The starting design is a 119-residue nanobody set against a helix-and-loop surface of a DUF2007 domain-containing protein from Bacteroidota.

Target: MTETWEVIYSTPLPHRAELAKALLLEHDISAVVINKQSSSYPTIGWGKSEVHVLAQDAILAKVILENEATFS

Starting design: EVQLVESGGGLVQAGGSLRLSCAASGFTVGSVRMGWYRQAPGKQRVVVASISSRGKTVYPDSVKGRFTISRDNAKNTVYLQMNSLKPEDTAVYYCAKQSSSGDPKIDHWGQGTQVTVSS

All structures and binding effects here are computed predictions, not measurements. Residues are numbered sequentially along each chain, without an antibody scheme.

In CDR1, Arg33 reaches target Asp28 and Asp57. CDR2 lies along target Glu26 to Asp28 and a helical patch of Leu60, Val63 and Ile64, while CDR3 meets target Glu3, Asp28, Ser30, Leu54 and Gln56. Each trial makes one swap in the best design so far and is ranked against it.

Trial 1 swaps valine 58 to glutamine in CDR2, where the valine rests on target Leu60, Val63 and Ile64. With glutamine in the sequence, predicted affinity is lower, so valine stays. The variant cannot be placed reliably, but a polar amide probably suits this hydrophobic patch poorly.

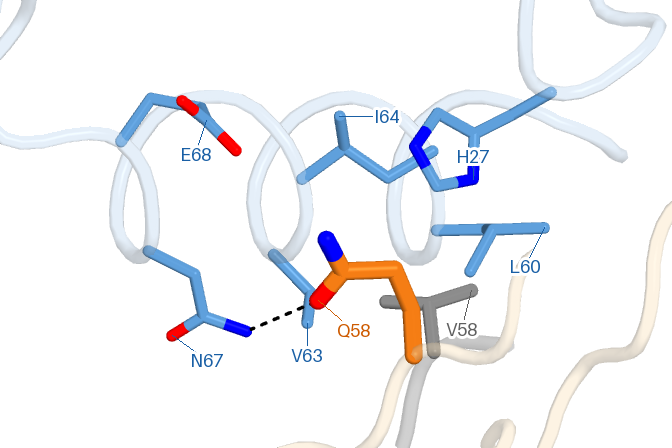
Valine 58 to glutamine near target Leu60, Val63 and Ile64, with the old side chain gray, the new one orange and target residues blue. The close-ups each come from a single predicted structure, whose polar contacts are dashed; the text goes by what most predictions agree on, which may be fewer bonds.

Trial 2 swaps proline 104 to arginine in CDR3. The proline touches target Ser30 and Leu54, and its backbone hydrogen-bonds to Gln56. The arginine variant is predicted to outbind the starting design and becomes the best design so far. Arg104 lies against target Asp28 and Ser30. Binder Asp103 no longer sits near target Glu3, and binder Ser52 loses its hydrogen bond to the target Glu26 backbone. Added positive charge and less repulsion on an acidic surface may explain the gain.

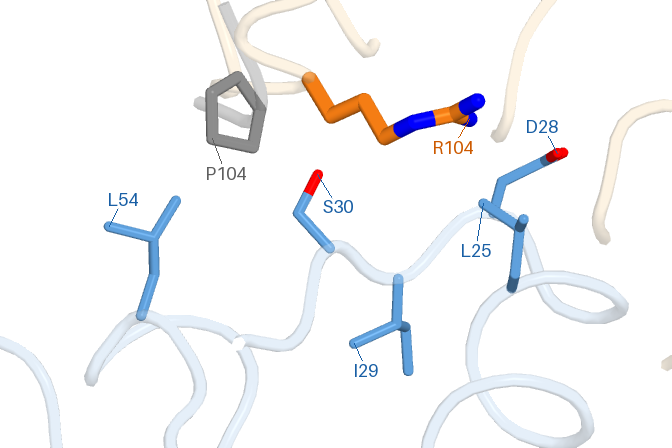
Proline 104 to arginine near target Asp28, Ser30 and Leu54.

Trial 3 swaps serine 52 to asparagine in CDR2, where the serine now touches target His27. For this variant, computed affinity declines, and serine stays. Asn52 hydrogen-bonds to the target Glu26 backbone and touches His27 and Asp28. Binder Arg54 gains contact with target Glu26, while binder Arg33 trades packing against target Asp28 for Leu60. That shift may be costly, but the contacts give no clear explanation.

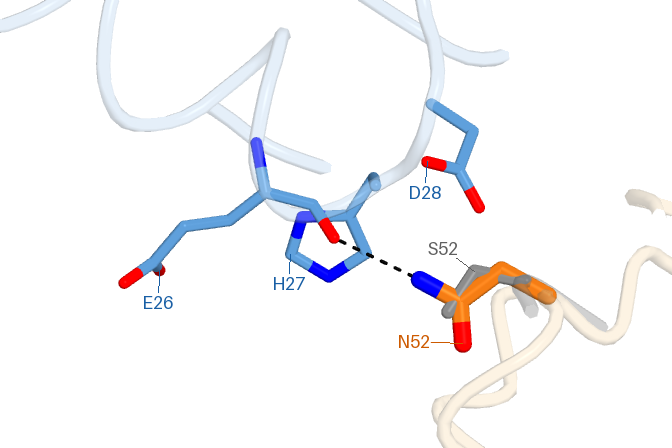
Serine 52 to asparagine near target Glu26, His27 and Asp28.

Trial 4 swaps arginine 33 to tryptophan. The arginine leans on target Asp28, hydrogen-bonds to its backbone and forms a salt bridge with Asp57. The predicted effect is strongly unfavorable for binding, and the swap is dropped. No dependable pose emerges. A neutral indole cannot supply the salt bridge and may also be too bulky.

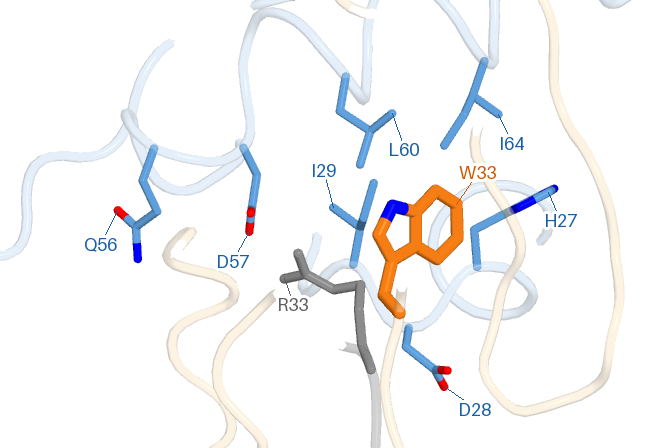
Arginine 33 to tryptophan near target Asp28, Asp57 and Leu60.

Trial 5 swaps serine 50 to lysine in CDR2, where the serine contacts target Leu60. Once lysine is present, affinity is expected to be far lower, so serine remains. The binder's placement becomes uncertain. A long, charged side chain plausibly fits badly beside the leucine.

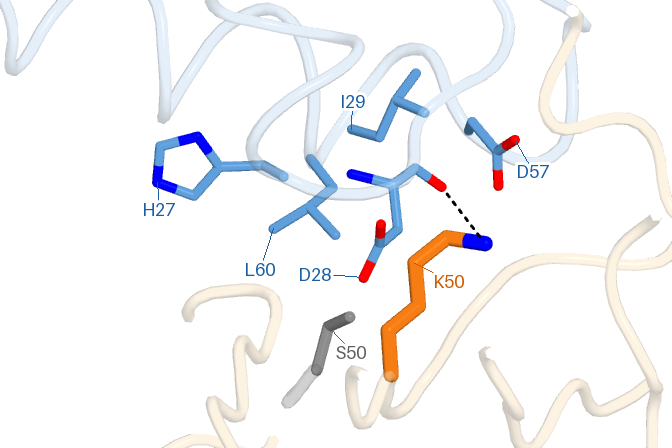
Serine 50 to lysine near target Asp57 and Leu60.

Trial 6 swaps arginine 33 to lysine, at the contact with target Asp28 and Asp57. The lysine variant outbinds the best design so far in the prediction and is carried forward. Lys33 keeps the packing and salt bridge, though not the backbone hydrogen bond. Binder Arg104 gains hydrogen bonds to target Ser30 and Gln56, while binder Ser50 leaves target Leu60. A slimmer cation may preserve the charge pairing while letting CDR3 settle.

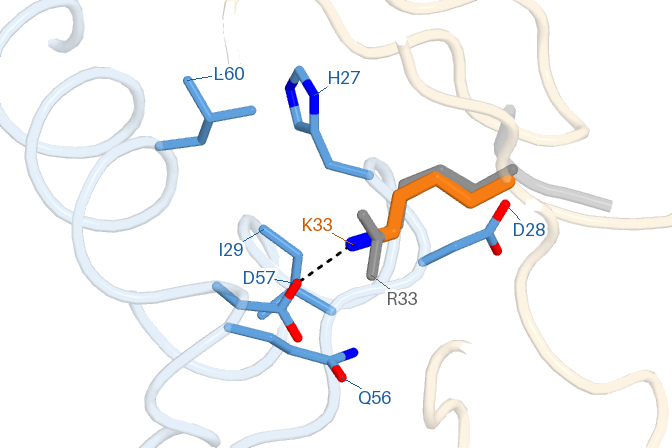
Arginine 33 to lysine near target Asp28, Gln56 and Asp57.

Trial 7 swaps aspartate 103 to histidine in CDR3, where the aspartate only grazes target Ser30 and Leu54. Modeled affinity holds about steady, and the swap is not kept. His103 meets target Trp5 and hydrogen-bonds through its backbone to Ser30, but binder Arg104 loses its packing against that serine. These changes may cancel.

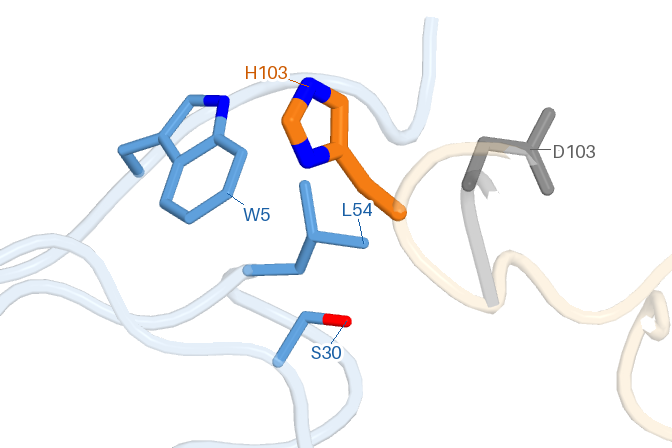
Aspartate 103 to histidine near target Trp5, Ser30 and Leu54.

Trial 8 swaps glutamine 98 to alanine in CDR3. The glutamine hydrogen-bonds to the target Asp28 backbone. The computed effect is favorable for binding, and alanine is carried forward. Ala98 makes no lasting target contact, but binder Lys33 now bonds to that same backbone. Binder Arg104 gains a salt bridge with target Asp28 and stops packing against Ser30, to which the binder Gly102 backbone now hydrogen-bonds. The smaller residue probably makes room for its neighbors.

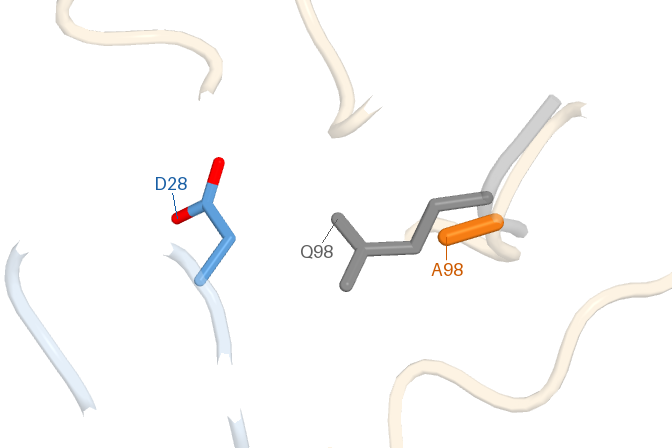
Glutamine 98 to alanine near target Asp28.

Trial 9 swaps lysine 33 to glycine. The lysine touches target Asp28, bonds to its backbone and pairs with Asp57. With glycine in place, predicted affinity is much lower, so lysine stays. The complex cannot be modeled with confidence, and loss of the charged side chain is the likely cause.

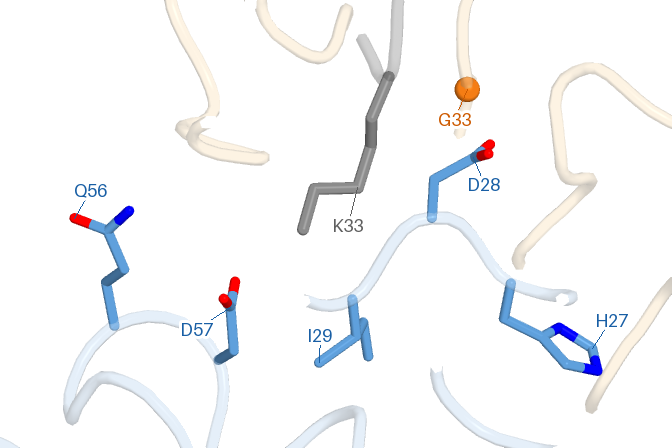
Lysine 33 to glycine near target Asp28 and Asp57.

Trial 10 swaps glycine 102 to histidine in CDR3, where the glycine backbone hydrogen-bonds to target Ser30. The variant roughly matches the best design so far in predicted binding, and glycine is retained. His102 makes the same bond, which presumably depends little on the side chain.

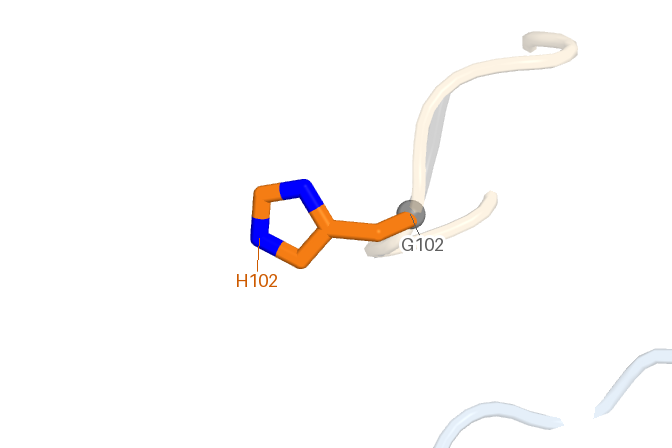
Glycine 102 to histidine, with no target residue close enough to be drawn.

Trial 11 swaps serine 52 to asparagine, now alongside binder Lys33 and Ala98. Here the serine bonds to the target Glu26 backbone and touches His27 and Asp28. Computed affinity declines, and serine stays. Asn52 keeps the backbone bond and adds one to target Asp28, but leaves His27. Binder Arg54 gains a bond to target Glu26 as binder Lys56 stops packing there. Binder Arg104 loses its bond to target Ser30, and binder Asp61 approaches the like-charged target Glu66. In both backgrounds, the larger residue seems to disturb surrounding contacts.

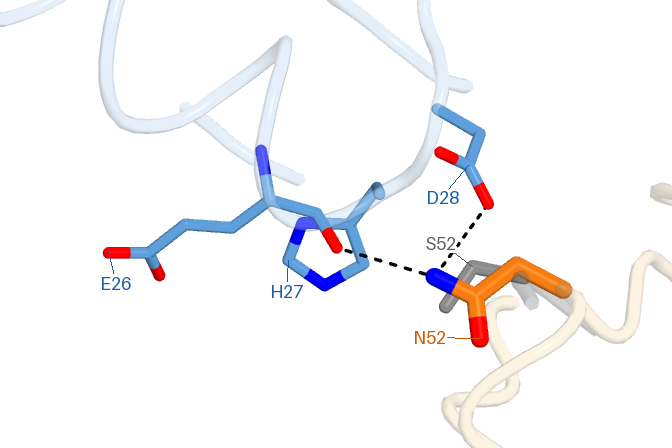
Serine 52 to asparagine beside target Glu26, His27 and Asp28.

Trial 12 swaps lysine 56 to arginine in CDR2. The lysine lies against target Glu26 and His27 and forms a salt bridge with the former. The predicted effect is about neutral for binding, so lysine remains. Arg56 keeps the salt bridge and the histidine contact, suggesting that either cation serves.

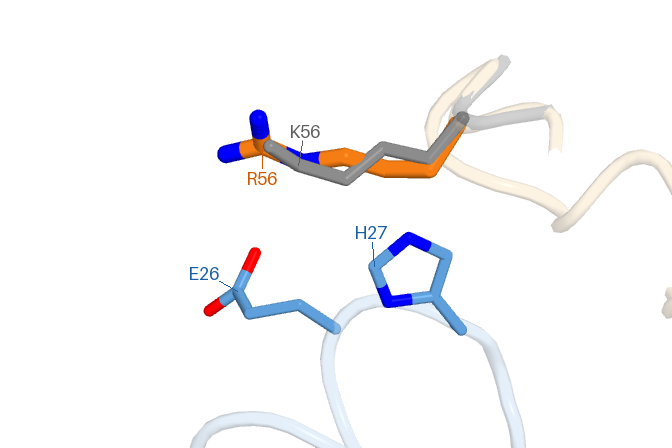
Lysine 56 to arginine near target Glu26 and His27.

Trial 13 swaps lysine 105 to methionine in CDR3, where the lysine touches target Glu3 and pairs with its charge. With methionine in the sequence, expected affinity is essentially unchanged, and lysine stays. Met105 rests against target Glu3 and Leu54, so added nonpolar contact may offset the lost salt bridge.

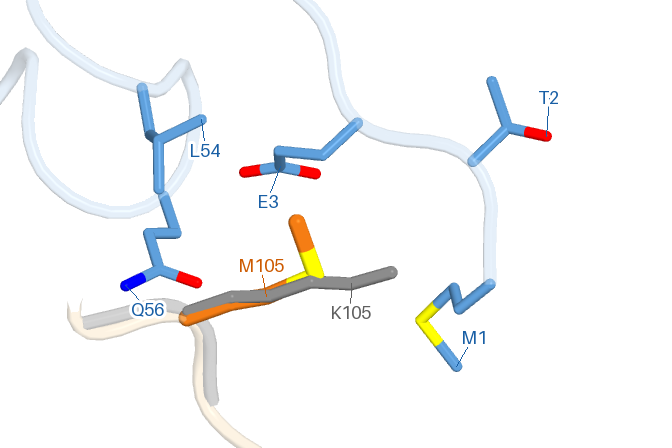
Lysine 105 to methionine near target Glu3 and Leu54.

Trial 14 swaps lysine 33 to threonine, where the lysine links target Asp28 and Asp57. The variant is predicted to underperform the best design so far by a wide margin and is dropped. Its pose is unresolved. Threonine is polar but uncharged, and probably too short to span these residues.

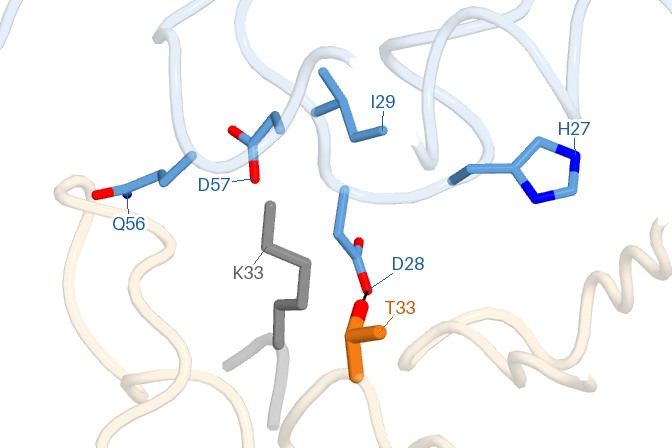
Lysine 33 to threonine near target Asp28 and Asp57.

Trial 15 swaps tyrosine 59 to valine in CDR2, where the tyrosine just brushes target Leu60 and Val63. Modeled affinity holds roughly steady, and tyrosine is kept. Val59 is equally peripheral, which likely explains the result. Nearby, binder Pro60 gains contact with target Leu60, while binder Asp61 nears the acidic target Glu66.

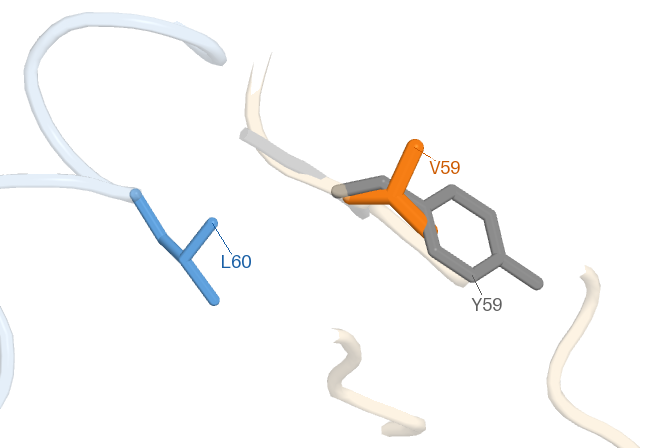
Tyrosine 59 to valine near target Leu60.

Trial 16 swaps aspartate 103 to alanine. The aspartate has only marginal contact with target Trp5, Ser30 and Leu54. The computed effect is about neutral for binding, and aspartate stays. Ala103 sits against target Trp5 and Leu54, but binder Arg104 loses its salt bridge with target Asp28, perhaps an even trade.

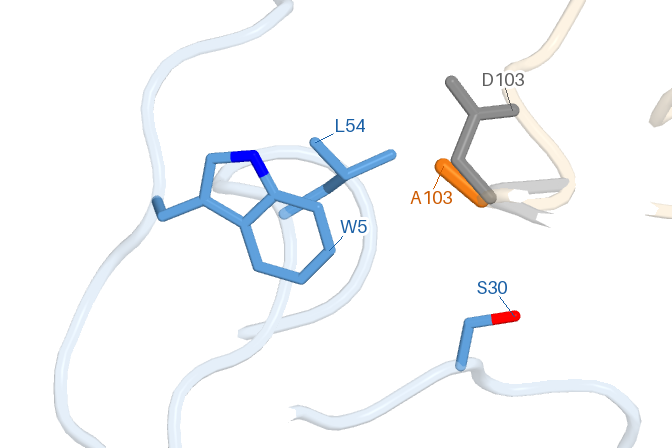
Aspartate 103 to alanine near target Trp5, Ser30 and Leu54.

The best design overall comes from trial 8 and combines proline 104 to arginine, arginine 33 to lysine and glutamine 98 to alanine. It ranks far above the start in predicted binding, and its interface is modeled with confidence.

Final design: EVQLVESGGGLVQAGGSLRLSCAASGFTVGSVKMGWYRQAPGKQRVVVASISSRGKTVYPDSVKGRFTISRDNAKNTVYLQMNSLKPEDTAVYYCAKASSSGDRKIDHWGQGTQVTVSS

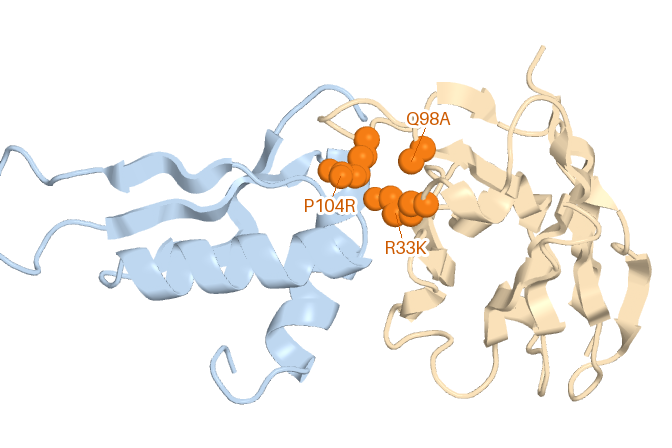
The final complex, with the target pale blue, the binder pale orange and side chains that differ from the start as orange spheres.

The predictions favor a binder organized around target Asp28 and the acidic residues nearby. Binder position 33 needs a long, positive side chain that reaches target Asp57, with lysine preferred to arginine. Arginine suits position 104, where it engages target Asp28, Ser30 and Gln56, and alanine at 98 appears to give both cations room. In CDR2, the predictions favor hydrophobic valine at 58 against target Leu60, Val63 and Ile64, small serines at 50 and 52, and either lysine or arginine at 56 facing target Glu26.

Binder positions 59, 102, 103 and 105 tolerate the swaps tried without a predicted gain. The choices to avoid are an uncharged residue at 33, lysine at 50, glutamine at 58 and asparagine at 52, where even added hydrogen bonds come with weaker predicted binding.